# Redesigning a three-helix face against a DUF4143 protein

The target is a DUF4143 domain-containing protein from *Pyrococcus furiosus*.

Target sequence: MLTLTFLHNDGVKDTGHRIENIVALELLRRKYYQEPRLEIRYWMDSKGEVDFVVLTGFEVKELIQVSYSIDDIETKQREVGALLRASRLLKCNNLTVVTWDYEGTEVYKGKRVRFVPLWKWLLG

Starting binder, a 66-residue minibinder: QIQERLELFIDFVMESPEMWKKFLKLVKKYAPDIDEKKLEKMSEKEKRQFFSQILKKMAEKELEKQ

Here is the predicted structure of the unmutated complex.
């Protein structure tokens, strides 16, 4: 079972972890106020991880990666690679990367990955 | 509901000077007439109210595109 525990320890100045905390809090708000049957989980394999797996019952509805910046191509490939592997195993093609300010839709191995800025993801 | 999300985002931005600077660059796309000197003189409460209104307008504009 994936935990819903927030990383509220803000002693770390890693902006990526802070964005992860914001996303976690918003997903819990959606669960509490709108969709009580949502489950928010975490996925990992030997090569990496996906920060959030959003599911209802047996259906995985969305896979969410958090990355402050995707300017570094190696970082981008690693983050997207994990999403693609999780997508295949969990049979979910709703793939989202929450970033600070990059917005776009890109296609990798026939699958669409949406890049959404935090402010837009949170408020939209 | 949206107010809670606005405050969450604003708390995040106001936690560090680095995020503050990045946020100002983002906001200037939607409100290019912002005077940074005027912002520096605002209290924390005034800044929160000001940016809350701007973020609401940004979100409204995005909904209009849909």
């Amino acid at each position: 079972m994936l935990t819903l525990t927030f990383l509220h320890n803000d002693g770390v100045k890693d902006t990526g972890h802070r964005i992860e905390n914001i996303v976690a809090l918003e997903l819990l708000r959606r669960k509490y106020y709108q969709e009580p049957r949502l489950e928010i989980r975490y996925w990992m394999d030997s090569k990496g991880e996906v920060d959030f797996v959003v599911l209802t019952g047996f259906e995985v509805k969305e896979l969410i990666q958090v990355s402050y910046s995707i300017d570094d191509i190696e970082t981008k490939q690693r983050e997207v690679g994990a999403l693609l592997r999780a997508s295949r195993l969990l049979k979910c093609n709703n793939l989202t990367v929450v970033t600070w300010d990059y917005e776009g839709t890109e296609v990798y191995k026939g699958k669409r990955v949406r890049f959404v800025p935090l402010w837009k993801w949170l408020l939209g | 509901q949206i107010q809670e999300r606005l405050e969450l985002f604003i708390d995040f931005v106001m936690e560090s000077p680095e995020m503050w600077k990045k946020f100002l660059k983002l906001v200037k796309k939607y409100a290019p007439d912002i005077d940074e000197k005027k912002l520096e003189k605002m209290s924390e409460k005034e800044k929160r109210q000001f940016f809350s209104q701007i973020l609401k307008k940004m979100a409204e504009k995005e909904l209009e595109k849909q």

Every structure and every outcome below was computed; none of it was measured in a laboratory.

## M to F at position 19

The first mutant replaced M with F at position 19, in the binder's second helix. Its predicted affinity fell, so the starting design stayed as the working design. M19 had rested on the target's T15 and W100. F19 kept W100 and exchanged T15 for the target's I19 and Y68. Elsewhere, the binder's R5 lost its packing on the target's L122, while its E4 formed a salt bridge with the target's R29. The new ring found plenty of nonpolar surface, so contacts alone don't account for the drop; a flexible methionine may simply fit this spot better than a rigid ring.

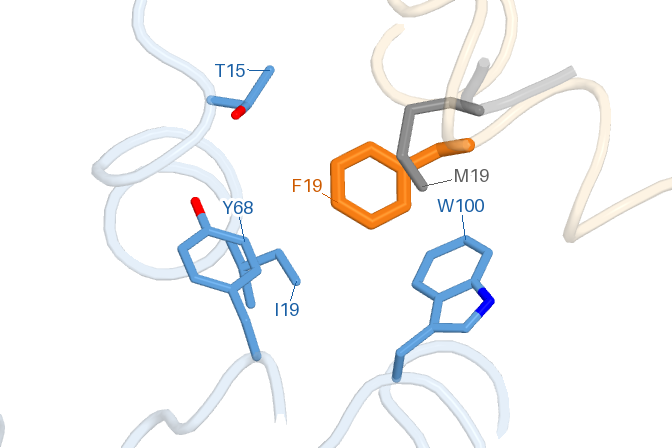
The M to F replacement at position 19, with the old side chain in gray, the new one in orange, and the target's T15, I19, Y68 and W100 in blue. Throughout, dashed lines are the polar contacts of just the one model drawn; the description keeps to bonds found in a majority of the models.

## L to P at position 8 and F to L at position 9

Two neighbors in the first helix changed together: L to P at position 8 and F to L at position 9. This mutant was superior by the score and became the working design. P8 still touched the target's I22 and L25, as L8 had. L9 kept the target's W100, W119 and L122 but gave up L118, which the larger phenylalanine had reached. Around them, the binder's F12 moved from the target's I19 to T15, L55 reached W119 and A59 reached L123, though R5 lost both its packing on L122 and its hydrogen bond to that residue's backbone. The smaller leucine may have let the neighboring side chains settle closer, but the two replacements were never tested apart, so neither can claim the gain.

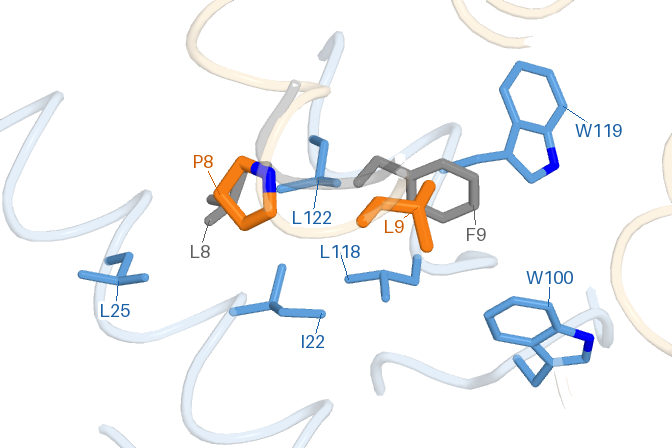
The L to P and F to L replacements at positions 8 and 9, near the target's I22, L25, W100, L118, W119 and L122.

## E to Y at position 18

Here E became Y at position 18, near the start of the second helix. The score barely moved, and the mutant was not carried forward. E18 had no lasting contact with the target, whereas Y18 lay against the target's V12. At the same time the binder's K22 lost both its hydrogen bond to the target's Y68 and its packing there. One contact gained at the edge and others lost nearby may roughly cancel.

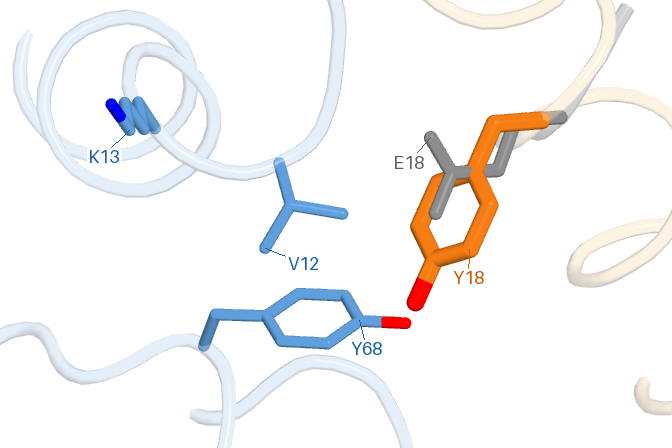
The E to Y replacement at position 18, with the target's V12, K13 and Y68.

## L to Y at position 26

In the second helix, L was replaced with Y at position 26. The model rated this mutant less likely to bind, and the working design was kept. L26 had packed on the target's W119. Y26 did too, and added contact with D101 and a hydrogen bond to W119. The binder's R5 and F12 also picked up contacts, with the target's L123 and I19. On paper this is a richer interface, so the contacts don't explain the result. One possibility is that a polar hydroxyl group is costly to bury among greasy side chains.

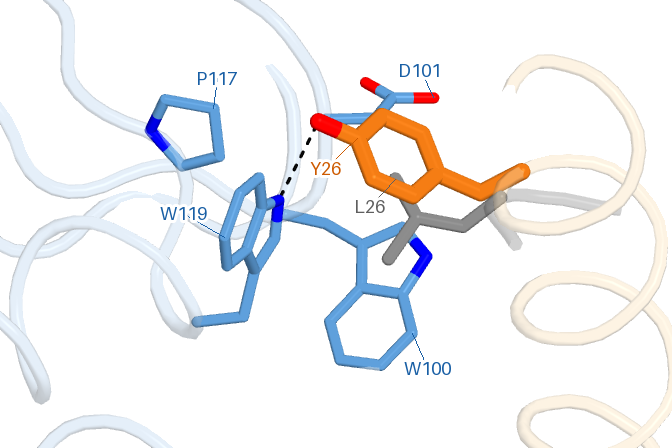
The L to Y replacement at position 26, with the target's W100, D101, P117 and W119.

## A to Y at position 59

Position 59, in the fourth helix, went from A to Y. Predicted affinity rose, and this mutant became the working design. A59 is little more than a methyl group, and it had touched only the target's L123. Y59 covered W119, L123 and G124, and its side chain formed a hydrogen bond to the backbone of L123. The binder's I2 and R5 now met L123 as well. Since this was the only edit, the gain belongs to it, and the likely reason is size: a broad aromatic ring covers nonpolar surface that alanine leaves open.

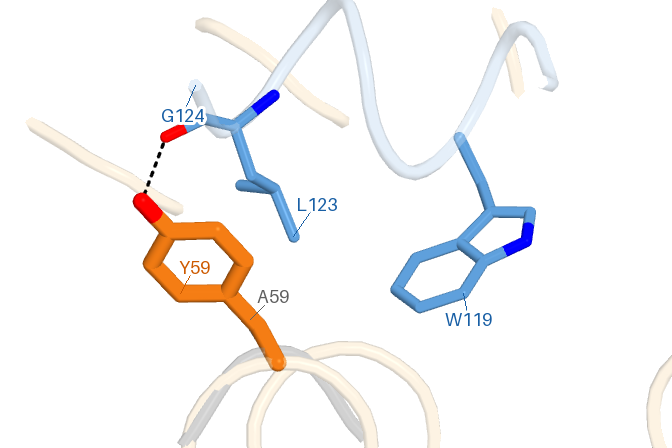
The A to Y replacement at position 59, with the target's W119, L123 and G124.

## L to R at position 9 and E to K at position 15

Both replacements lay in the first helix and put positive charge on it: L to R at position 9 and E to K at position 15. By the score the mutant was far inferior, and it was dropped. In the working design, L9 packed on the target's W100, W119 and L122, while E15 held a salt bridge with the target's R18. The model could not place either new side chain with confidence, so there are no new contacts to read. Charge is a plausible culprit at both sites, since arginine is a poor match for a greasy patch and lysine would repel R18, but the pair can't be separated.

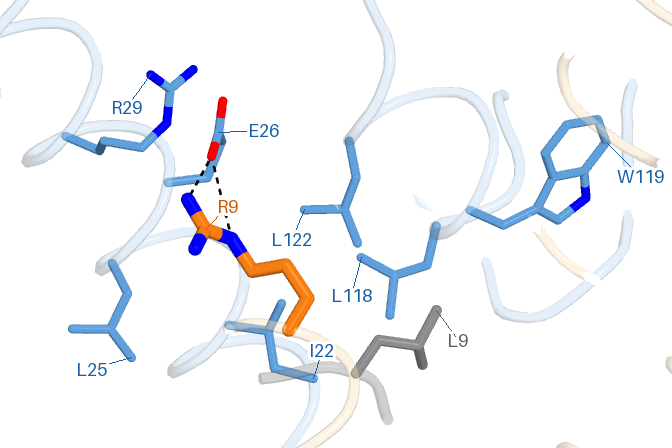
The L to R replacement at position 9, with the target's I22, L25, E26, R29, L118, W119 and L122.

## P to M at position 8 and Y to W at position 30

This mutant carried P to M at position 8, in the first helix, and Y to W at position 30, at the end of the second. It was predicted to bind far more weakly, and the working design stood. Locally, little seemed wrong: M8 kept the target's I22 and L25 and added E26, and W30 packed on W119 just as Y30 had. The losses came from neighbors, as the binder's L9 left W100, F12 left T15 and L55 left W119. Those shifts fit a worse result but hardly explain its size, and either edit could be responsible.

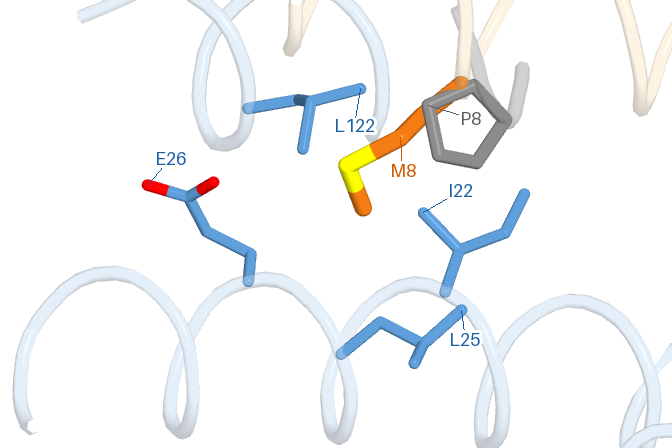
The P to M replacement at position 8, with the target's I22, L25, E26 and L122.

## Q to E at position 3

Near the start of the first helix, Q became E at position 3. The prediction was essentially unchanged, and the mutant was not adopted. Neither side chain made a steady contact with the target. The binder's I2 lost L123 and its M19 lost T15, without visible cost. A residue that doesn't touch the partner would be expected to matter little.

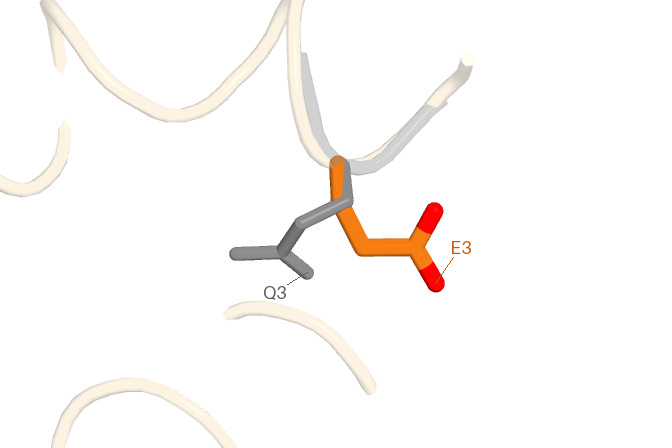
The Q to E replacement at position 3, where no target residue is close enough to be drawn.

## L to W at position 6

The first helix's L at position 6 was replaced with W. This mutant ranked below the working design, which was retained. L6 had packed on the target's L123. W6 kept that contact, added L122, and formed a hydrogen bond to the backbone of W119. In exchange, the binder's M19 lost T15, L26 lost W100, and Y59 lost its hydrogen bond to the backbone of L123. The much bulkier side chain may have gained its own contacts at its neighbors' expense.

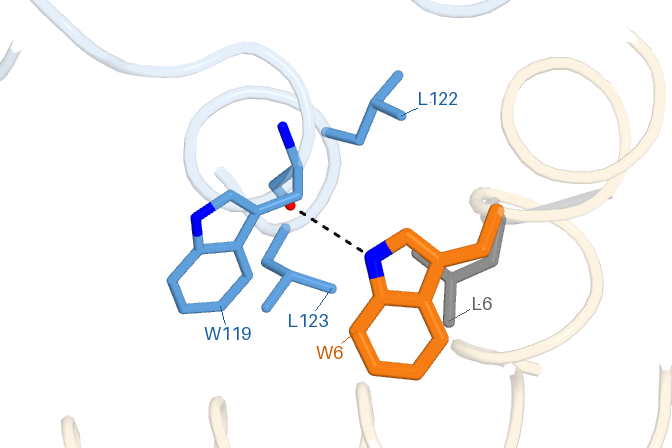
The L to W replacement at position 6, with the target's W119, L122 and L123.

## E to Q at position 15 and L to I at position 26

Two mild replacements came together: E to Q at position 15, in the first helix, and L to I at position 26, in the second. The model saw no real difference, and the working design continued unchanged. Q15 exchanged the salt bridge with the target's R18 for a hydrogen bond to it. I26 kept W100 and W119 and added D101. Each new side chain resembles the old in size and still suits its partner, which may be why the score held.

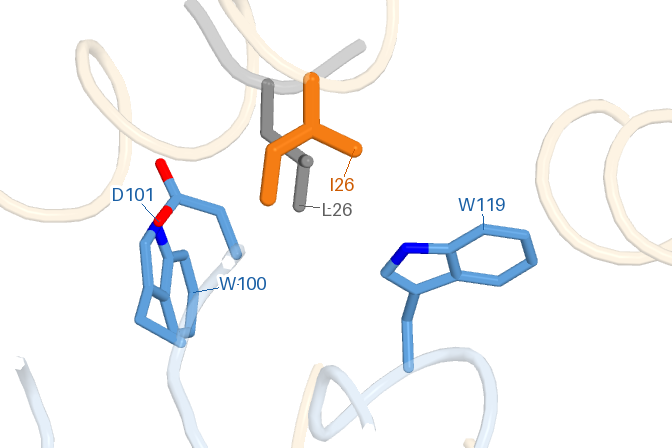
The L to I replacement at position 26, with the target's W100, D101 and W119.

## R to K at position 5 and Y to F at position 59

This mutant combined R to K at position 5, in the first helix, with Y to F at position 59, in the fourth. It scored about level and was not carried forward. R5 had packed on the target's E26, R29 and L123 and bonded to the backbone of L123. K5 gave up L123 but made a salt bridge with E26, with the like charges of R29 and R30 close by. F59 lost the tyrosine's hydrogen bond yet kept W119, L123 and G124 and added K120. The ring may therefore matter more than the hydroxyl at position 59, though the paired edit leaves that uncertain.

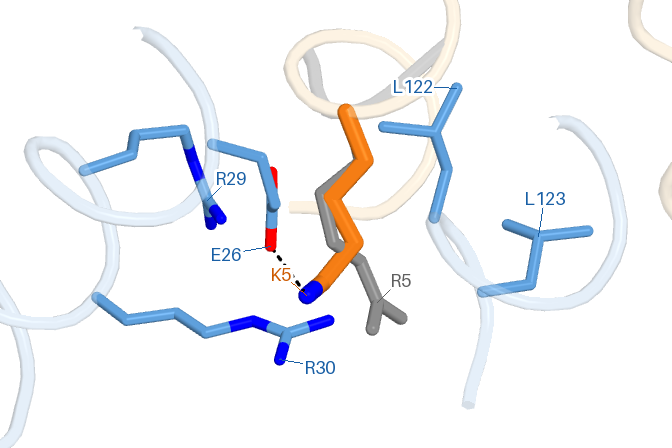
The R to K replacement at position 5, with the target's E26, R29, R30, L122 and L123.

## L to M at position 6

Position 6 changed again, this time from L to M. Predicted affinity fell, and the leucine stayed. M6 packed on the target's L122 as well as L123, while the binder's Y59 lost contact with G124. That small loss is not a convincing explanation, and the contacts offer no better one.

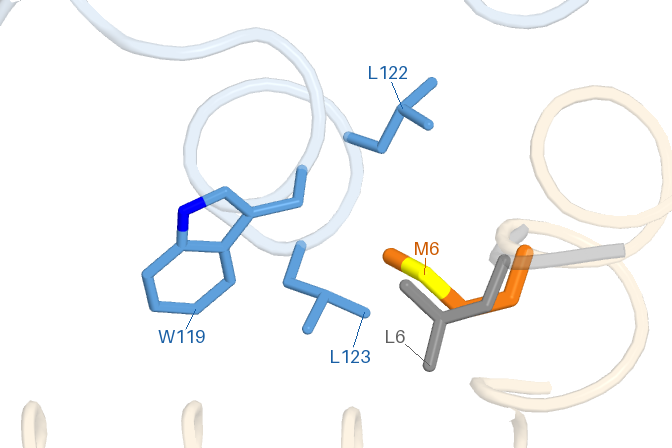
The L to M replacement at position 6, with the target's W119, L122 and L123.

## F to M at position 23

In the second helix, F gave way to M at position 23. The model judged this mutant more likely to bind, and it became the working design. Both side chains packed on the target's W100. Nearby, the binder's L6 reached L122 and Y59 reached K120, while M19 lost T15 and Y59 lost its hydrogen bond to the backbone of L123. Methionine is slimmer and more flexible than phenylalanine, so it may fit more easily against the broad tryptophan.

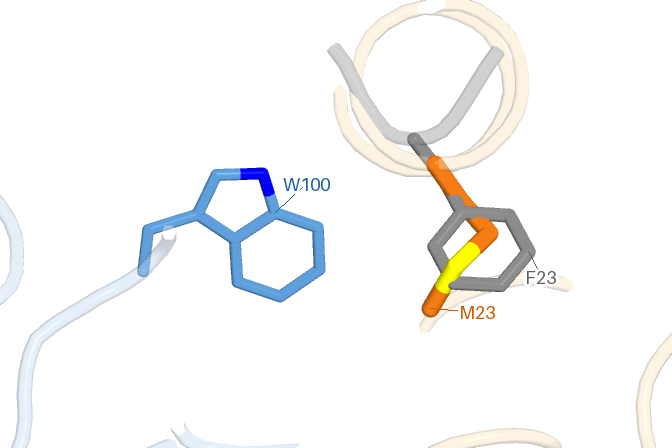
The F to M replacement at position 23, with the target's W100.

## L to Y at position 9 and K to S at position 22

L became Y at position 9, in the first helix, and K became S at position 22, in the second. This mutant was inferior by the score and went no further. Y9 kept the target's W100, W119 and L122 and added L118. S22 bonded to W100 but no longer reached Y68, which K22 had both packed on and hydrogen-bonded. The binder's M23 also lost W100. The shorter serine or the crowding tyrosine could be to blame; the pair doesn't say which.

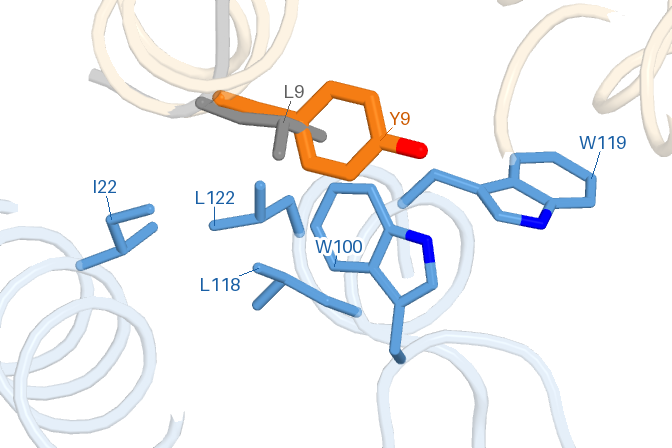
The L to Y replacement at position 9, with the target's I22, W100, L118, W119 and L122.

## M to I at position 19

Position 19 was revisited with M to I. Predicted affinity stayed about where it was, so the methionine remained. I19 held on to the target's W100 and added Y68, while the binder's K22 lost its hydrogen bond to Y68. Both residues are nonpolar and of similar bulk, which fits the flat result.

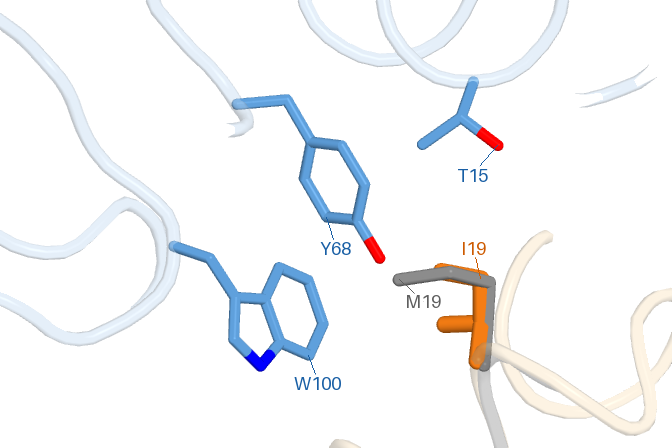
The M to I replacement at position 19, with the target's T15, Y68 and W100.

## L to F at position 6 and E to K at position 15

Two first-helix residues changed here: L to F at position 6 and E to K at position 15. The mutant fell far behind the working design and was rejected. F6 kept the target's L123 and exchanged L122 for W119. K15 replaced a salt bridge with R18 by two like charges side by side. The binder's Y59 also lost W119, K120 and G124. Repulsion at R18 probably contributed, but the phenylalanine can't be cleared.

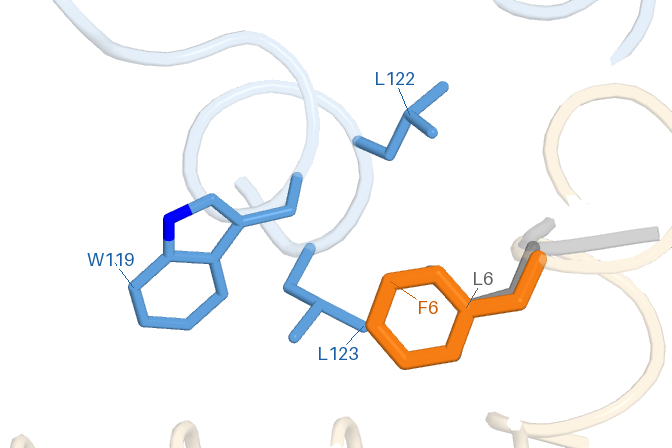
The L to F replacement at position 6, with the target's W119, L122 and L123.

## K to E at position 22

Finally, K was replaced with E at position 22, in the second helix. The score showed no clear change, and the lysine was kept. E22 preserved the hydrogen bond to the target's Y68 and the packing on W100, losing only the packing on Y68. Reversing the charge made little difference, perhaps because both side chains can reach the same polar partner.

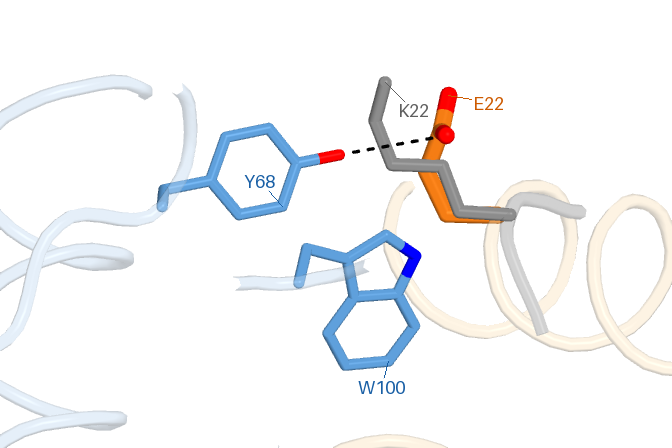
The K to E replacement at position 22, with the target's Y68 and W100.

## The final design

The best design is the F to M mutant at position 23, which also carries P8, L9 and Y59. It was predicted to be far superior to the starting design, with a confidently modelled interface.

Final binder: QIQERLEPLIDFVMESPEMWKKMLKLVKKYAPDIDEKKLEKMSEKEKRQFFSQILKKMYEKELEKQ

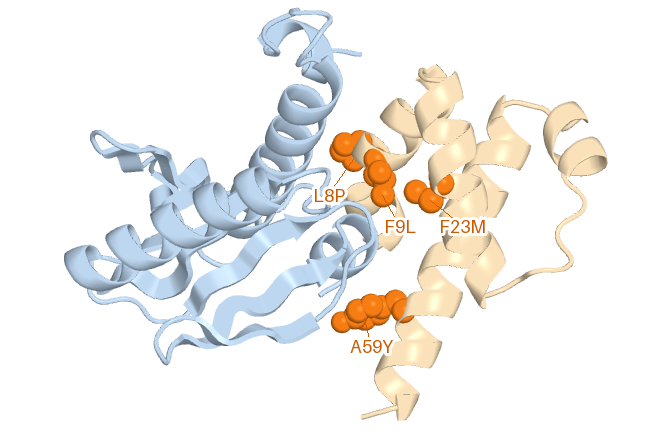
The whole final complex, with the target in pale blue, the binder in pale orange, and the side chains that differ from the start as orange spheres.

## What this target wants from a binder

The predictions favor a greasy binder face built around the target's W100, W119, L122 and L123. Position 59 has the clearest lesson: a large aromatic ring outdoes alanine, and its hydroxyl may be optional. Position 6 favors leucine, since tryptophan and methionine each lowered the score alone. Position 23 favors methionine over phenylalanine against W100. Position 19 accepts methionine or isoleucine but not phenylalanine, and position 26 wants a plain nonpolar side chain rather than tyrosine.

Proline at 8 and leucine at 9 are favored as a pair, with their separate shares unknown. At position 15, facing R18, glutamate works and glutamine seems tolerated; lysine is best avoided, as both mutants carrying it fell far behind, though each had a second edit. Position 22 suits a side chain able to reach Y68, of either charge. More broadly, added contacts did not reliably raise predicted affinity: several mutants gained packing or hydrogen bonds and still ranked lower.